# Redesigning a minibinder for an Actinomycetes deacetylase, mutant by mutant

The target is 1D-myo-inositol 2-acetamido-2-deoxy-alpha-D-glucopyranoside deacetylase from Actinomycetes.

Target sequence: MHAHPDDETVQTGSLLAWLAAQGLPVSVLTCTRGEQGEIVSGVLPASTTADELVRVREAELAHAIETLGVAASYFLGTPPARAAGLGRRDYHDSGMRWVAEGLAGPADIDDPDTFTASRLDDEVADLLALIDRVRPTVVVGYDRLGSYGHPDHVRAHELAAVAAEAAGLPLVEVASDPDTDGFEWFDLSDRKQTVIQALRCYATQLTVVDDHIVHVGGQHQALPLRAGLRVKADRVIP

Starting binder: MNKRLKLLFALLFLPRFFPPSPKGKTYKFYAYDEDGNKEGSKTITISSEEQFKKVAKEFKEEMKELGYKPKIEKV

Everything below, structures and effects on binding alike, comes from computer models, and no experiment has yet tested any of it.

## 1. L12R, I46L and E58R

Basically, L12R, I46L and E58R together push predicted binding sharply downward. L12 sits on the binder's first helix, where its greasy side chain rests against the target's V138 and P170. I46, on the second strand, and E58, on the second helix, have no steady contact with the target.

With all three substitutions in place, the model no longer settles on a reliable way to dock the binder, so there are no new contacts to read. One plausible reason is that L12R puts a positive charge where a hydrophobic side chain had been, but the trio was never split up. The starting design remains the running best.

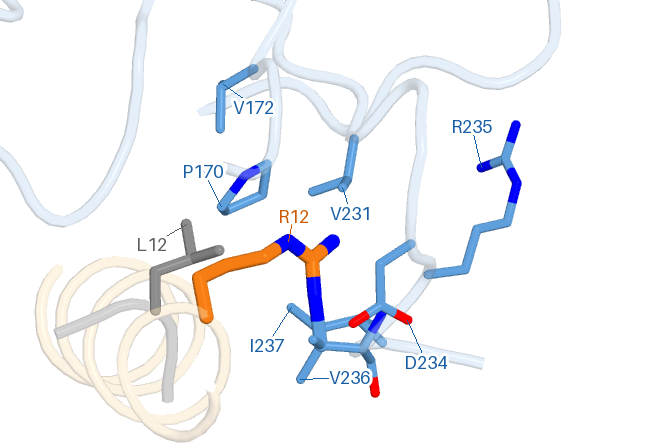
Close-up of L12R, with the old side chain in gray, the new one in orange and the target's residues, including P170, V172 and V236, in blue. Each close-up shows one of several predicted models, with close polar atoms joined by dashes; the discussion ignores those that don't recur across predictions.

## 2. P15S, P22K and K42V

The binder with P15S, P22K and K42V outbinds the running best by a wide margin, according to the model. P15, near the end of the first helix, only grazes the target's T137. S15 instead forms hydrogen bonds to the target's R235 through both its backbone and its side chain.

On the second strand, K42 gives up a salt bridge with the target's D234, and V42 rests against V236 instead. P22 lies in a loop away from the target, and K22 stays clear of it too. Nearby, the binder's L8 reaches V231 and R16 reaches T137 and L169, while F13 lets go of L24 and V138.

The new hydrogen bonds probably help, since serine offers a polar side chain that proline lacks. How the gain divides among the three is unknown. All three substitutions carry forward into the new running best.

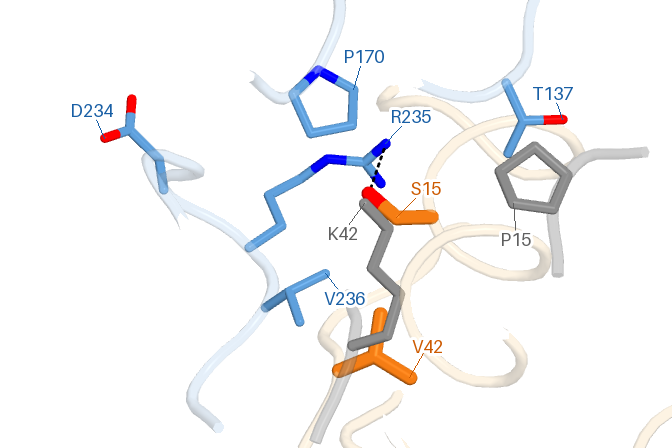
Close-up of P15S and K42V beside the target's T137, D234, R235 and V236.

## 3. S15E, F18Q and P20D

The binder is altered by S15E, F18Q and P20D, and its predicted grip on the target is loosened. E15 swaps serine's hydrogen bonds for a salt bridge with the target's R235, and also leans on P170. In the loop after the helix, F18 had a backbone hydrogen bond to R235, whereas Q18 only brushes that residue. P20 had rested against R235 as well, and D20 touches nothing steadily.

Elsewhere, the binder's L12 gains V138 and F13 gains L24, but R16 loses both T137 and L169. An acid facing an arginine is a sensible pairing, so charge alone doesn't account for the decline. The lost contacts around R235 may outweigh the new salt bridge. The running best is unchanged.

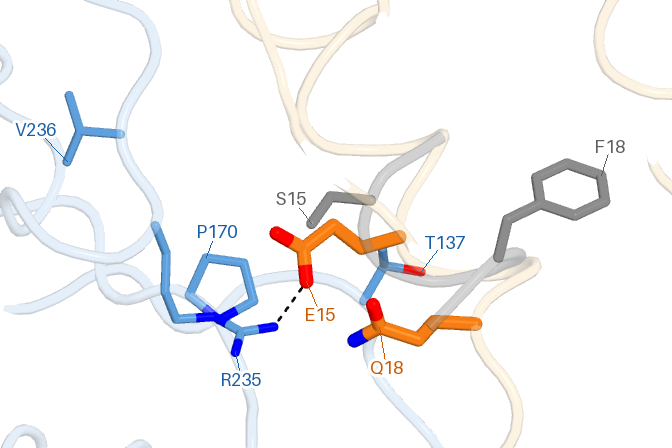
Close-up of S15E and F18Q near the target's P170, R235 and V236.

## 4. R16A

Basically, R16A pushes predicted binding nowhere much: the mutant comes out about level with the running best. R16 lies on the first helix, against the target's T137 and L169, but its positive charge is also close to that of the target's R135. A16 keeps the contact with T137 and loses the one with L169.

Relief from the like charges may offset the smaller contact area. The running best keeps its arginine.

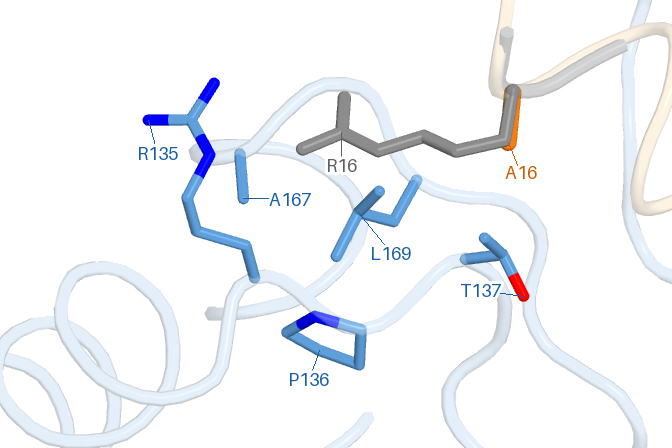
Close-up of R16A, showing the target's R135, T137 and L169.

## 5. L11D, S15Y and R16S

The binder with L11D, S15Y and R16S falls far short of the running best in the predictions. All three positions are on the first helix. L11 lightly touches the target's V236, S15 holds R235 through its hydrogen bonds, and R16 lies over T137 and L169 with R135 close by.

The model finds no dependable docked arrangement for this mutant, so what D11, Y15 and S16 would do at the interface can't be seen. L11D does place a negative charge near a hydrophobic valine, which may hurt. Even so, the blame can't be assigned to any one of the three. The running best stands.

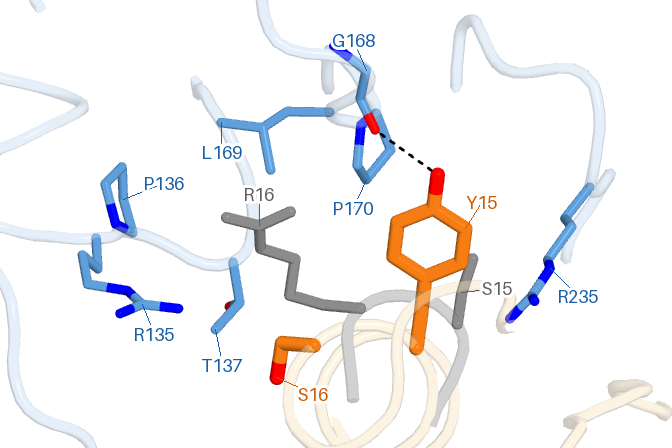
Close-up of S15Y and R16S, with the target's R135, T137, L169 and R235.

## 6. L5I

The binder is altered by L5I alone, and its predicted grip is greatly loosened. L5, on the first helix, nestles against the target's W18 and F186. I5 still meets both and even adds L229, while the binder's L8 picks up P238.

The one visible loss is at N2, whose side chain no longer hydrogen-bonds to the backbone of the target's D187. That could contribute, but the contacts don't really explain so large a drop. Leucine stays at position 5.

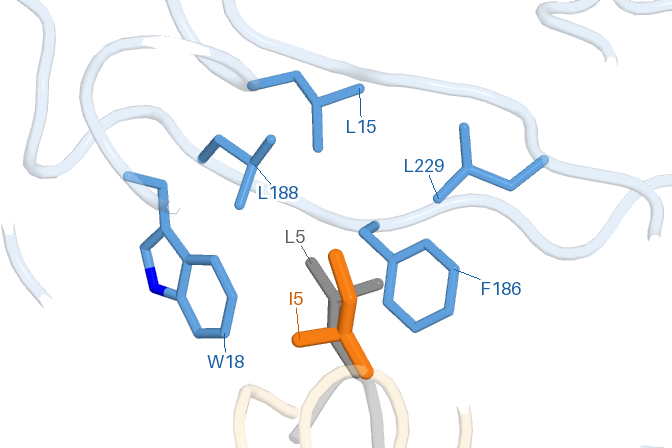
Close-up of L5I against the target's W18, F186 and L229.

## 7. L5F

Basically, L5F pushes predicted binding steeply downward. The position is the same one on the first helix, where L5 sits against the target's W18 and F186. With F5 in its place, the model can't commit to a docked arrangement, so no new contacts can be described.

Phenylalanine is bulkier than leucine, but isoleucine, which is leucine's size, also did badly here. Taken together, the two mutants suggest that this spot is sensitive to side-chain shape, and not just to greasiness. L5 is retained.

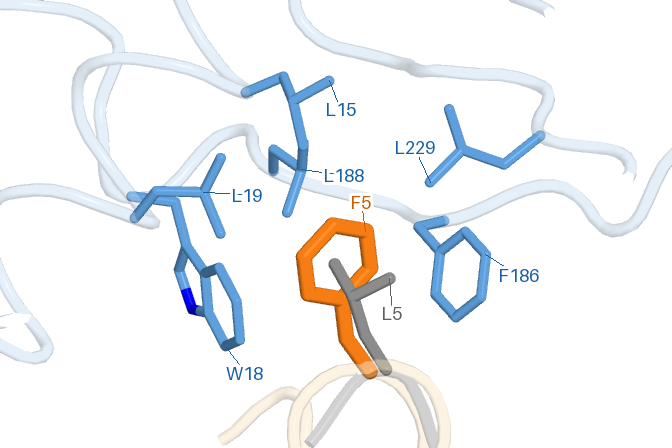
Close-up of L5F, with the target's W18, L19, F186 and L229.

## 8. F18K

The binder with F18K roughly matches the running best in predicted binding. F18 is in the loop after the first helix, and it reaches the target's R235 through its backbone, not its ring. K18 hardly meets R235, but the neighboring F17 takes up a backbone hydrogen bond to the same arginine.

The binder's L12 also gains V138 and V172. Against that, S15 loses its side-chain hydrogen bond to R235, R16 loses L169, and P20 moves off R235. These gains and losses may simply cancel out. The running best keeps F18.

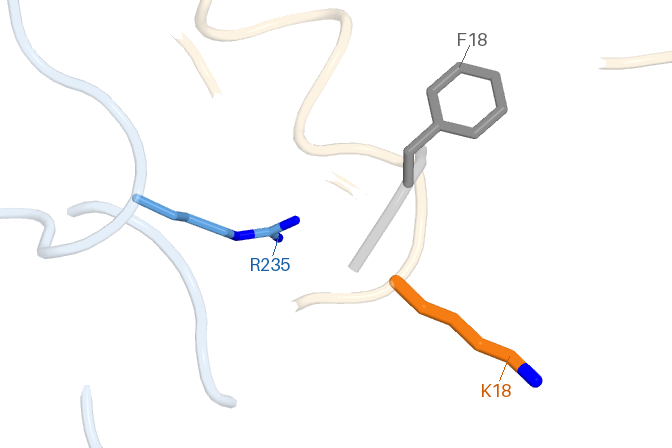
Close-up of F18K beside the target's R235.

## 9. L8Y, L11F and L12F

The binder is altered by L8Y, L11F and L12F, yet its predicted grip is kept about as it was. All three sit on the first helix. L8 touches the target's V231, while Y8 hydrogen-bonds to E184 and also meets F186, V231 and P238. L11 only skims V236, and F11 makes fuller contact with it.

L12 rests on P170 and V236. F12 spreads over those two and also T137, V138, V172 and V231. The binder's F9 gains L24 as well.

That is a much richer set of contacts for no clear gain, and the contacts themselves don't say why. What the trio does suggest is that larger aromatic side chains can be accommodated here. The three leucines remain in the running best.

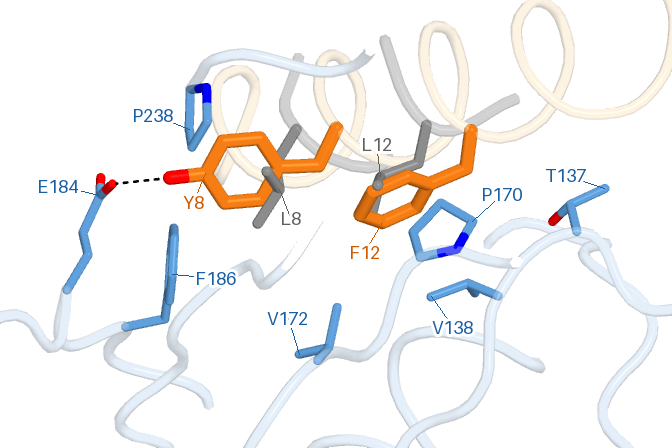
Close-up of L8Y and L12F among the target's V138, P170, E184, F186 and P238.

## 10. K6P, L11E and R16K

Basically, K6P, L11E and R16K together push predicted binding far downward. On the first helix, K6 lies against the target's W18, L11 touches V236 lightly, and R16 covers T137 and L169 near R135. The model offers no trustworthy docking for the mutant, so the contacts of P6, E11 and K16 are unknown.

Proline tends to disrupt helices, which makes K6P a natural suspect. L11E also brings a charge close to V236, though, and nothing here separates the three. The running best is unchanged.

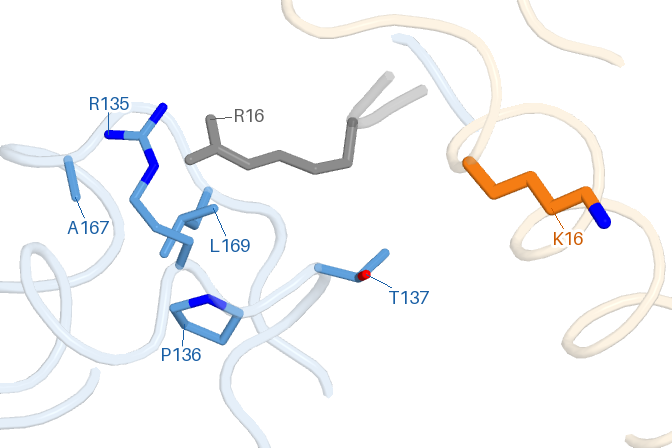
Close-up of R16K, laid onto the earlier design's pose, with the target's R135, T137 and L169.

## 11. L5I, F9N and V42L

The binder with L5I, F9N and V42L is predicted to bind far less well than the running best. L5 sits against the target's W18 and F186, and F9, also on the first helix, covers L19. V42, on the second strand, meets V236. Again the model reaches no reliable docked arrangement.

L5I was heavily damaging by itself, so it may be enough to account for this result. F9N also replaces a hydrophobic ring with a polar side chain, but its own effect, like that of V42L, stays hidden. None of the three is kept.

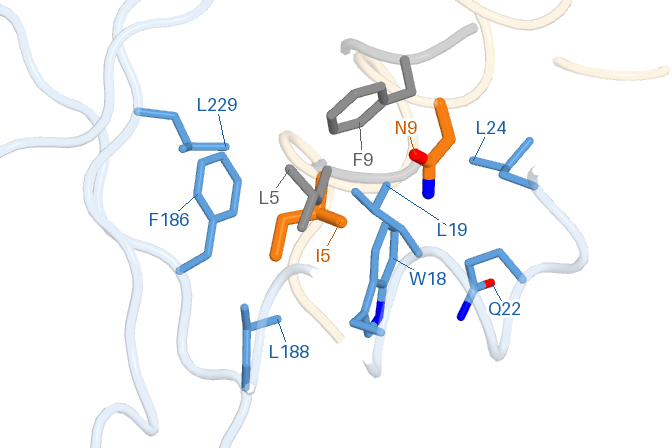
Close-up of L5I and F9N, laid onto the earlier design's pose, with the target's W18, L19, F186 and L229.

## 12. K6M, L8K and E39V

The binder is altered by K6M, L8K and E39V, and its predicted grip is loosened. On the first helix, K6 touches the target's W18, while M6 reaches W18, Q22 and L24. L8 meets V231, and K8 keeps that contact while adding F186 and a salt bridge with E184. On the second strand, E39 and V39 alike just graze P238. The binder's L12 gains V231.

On paper this interface looks better, so the contacts don't explain the decline. The running best keeps K6, L8 and E39.

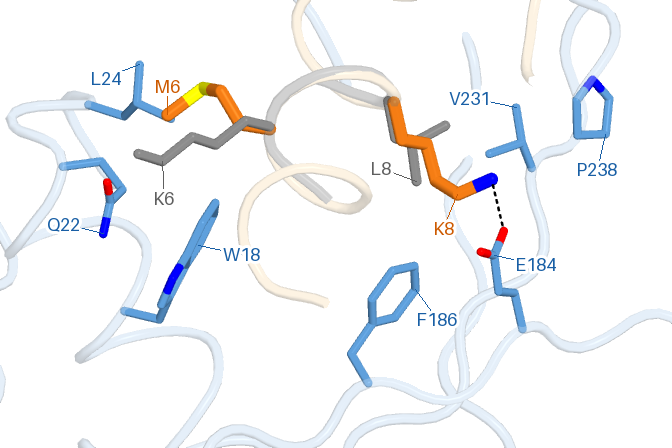
Close-up of K6M and L8K near the target's W18, Q22, E184 and F186.

## 13. V42A

Basically, V42A leaves predicted binding about where it was. V42, on the second strand, rests against the target's V236, while the smaller A42 only lightly meets V236 and R235. The binder's S15 loses both of its hydrogen bonds to R235, and R16 loses L169. In return, L8 gains P238, and L12 gains V138 and V172.

The added hydrophobic contacts along the helix may make up for what is lost around R235. Valine stays in the running best.

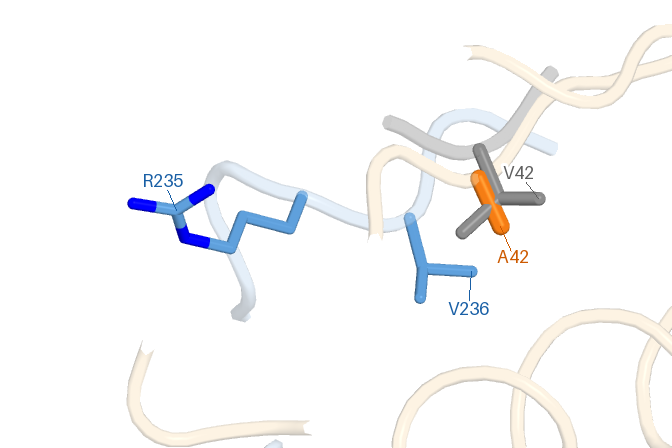
Close-up of V42A with the target's R235 and V236.

## 14. L11Y

The binder with L11Y falls far behind the running best in the predictions. L11, on the first helix, has only a slight contact with the target's V236. Once it becomes Y11, the model has no reliable docked arrangement to show.

Phenylalanine was accommodated here as part of a trio, so an aromatic ring may not be the problem. Tyrosine's polar hydroxyl near a hydrophobic valine is a possible cause, though this is only a guess. L11 stays.

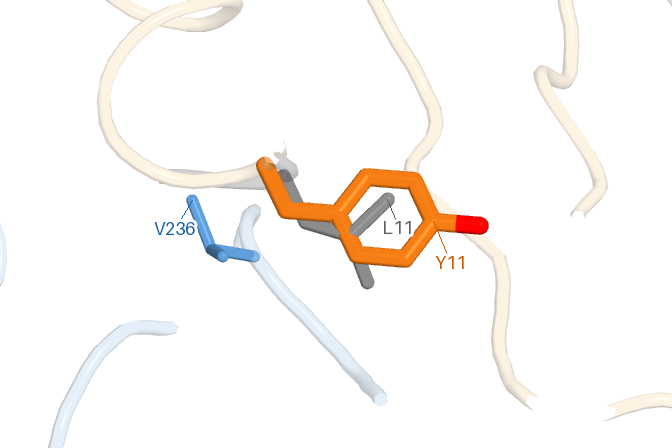
Close-up of L11Y beside the target's V236.

## 15. R16T

The binder is altered by R16T, and its predicted grip on the target is tightened. R16, on the first helix, lies against the target's T137 and L169 with its charge close to that of R135. T16 gives up L169 but stays against T137, and its side chain adds a hydrogen bond to T137's backbone.

Removing the like charge while gaining a hydrogen bond plausibly accounts for the improvement. Alanine, which removes the charge without adding that bond, only held level. R16T is carried forward and becomes the new running best.

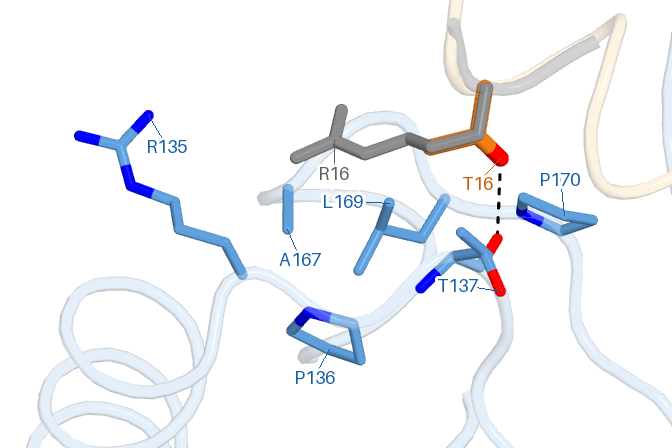
Close-up of R16T with the target's R135, T137 and L169.

## The best design

The overall best carries P15S, R16T, P22K and K42V, and it is predicted to bind far better than the starting design.

Final binder: MNKRLKLLFALLFLSTFFPPSKKGKTYKFYAYDEDGNKEGSVTITISSEEQFKKVAKEFKEEMKELGYKPKIEKV

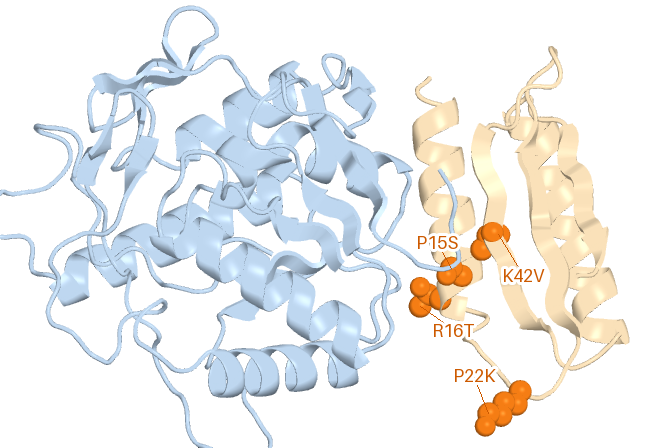
The whole final complex, with the target in pale blue, the binder in pale orange and the side chains that differ from the start shown as orange spheres.

## What this target wants from a binder

The predictions favor a first helix with a hydrophobic face. L5 against the target's W18 and F186 is the strictest position: isoleucine and phenylalanine each cost a great deal, so leucine should stay. F9 covers L19 and V138, L12 covers P170 and V236, and F13 meets T137. Position 12 seems to accept leucine or phenylalanine, while arginine appeared only in a trio that fared badly. L11 is best left hydrophobic, since tyrosine failed alone and the two acids failed in company.

Polar contacts frame that face. R4 forms a salt bridge with the target's E184, and N2's side chain hydrogen-bonds to D187's backbone. Position 16 favors a small side chain that can hydrogen-bond to T137's backbone, as threonine does, over a positive charge near R135. Serine at 15 can hydrogen-bond to R235, though V42A held level without those bonds, so they may not be essential.

At position 18 the backbone contact with R235 seems to matter more than the side chain, as lysine did about as well as phenylalanine. On the second strand, S41 and T43 pair backbone to backbone with I237 and R235, and between them V42 or a smaller alanine serves about equally well.

The predictions also warn against a proline within the helix, though that was tried only alongside other changes, and against counting contacts as a measure of success. Several mutants touched more of the target and were predicted to bind no better, or worse.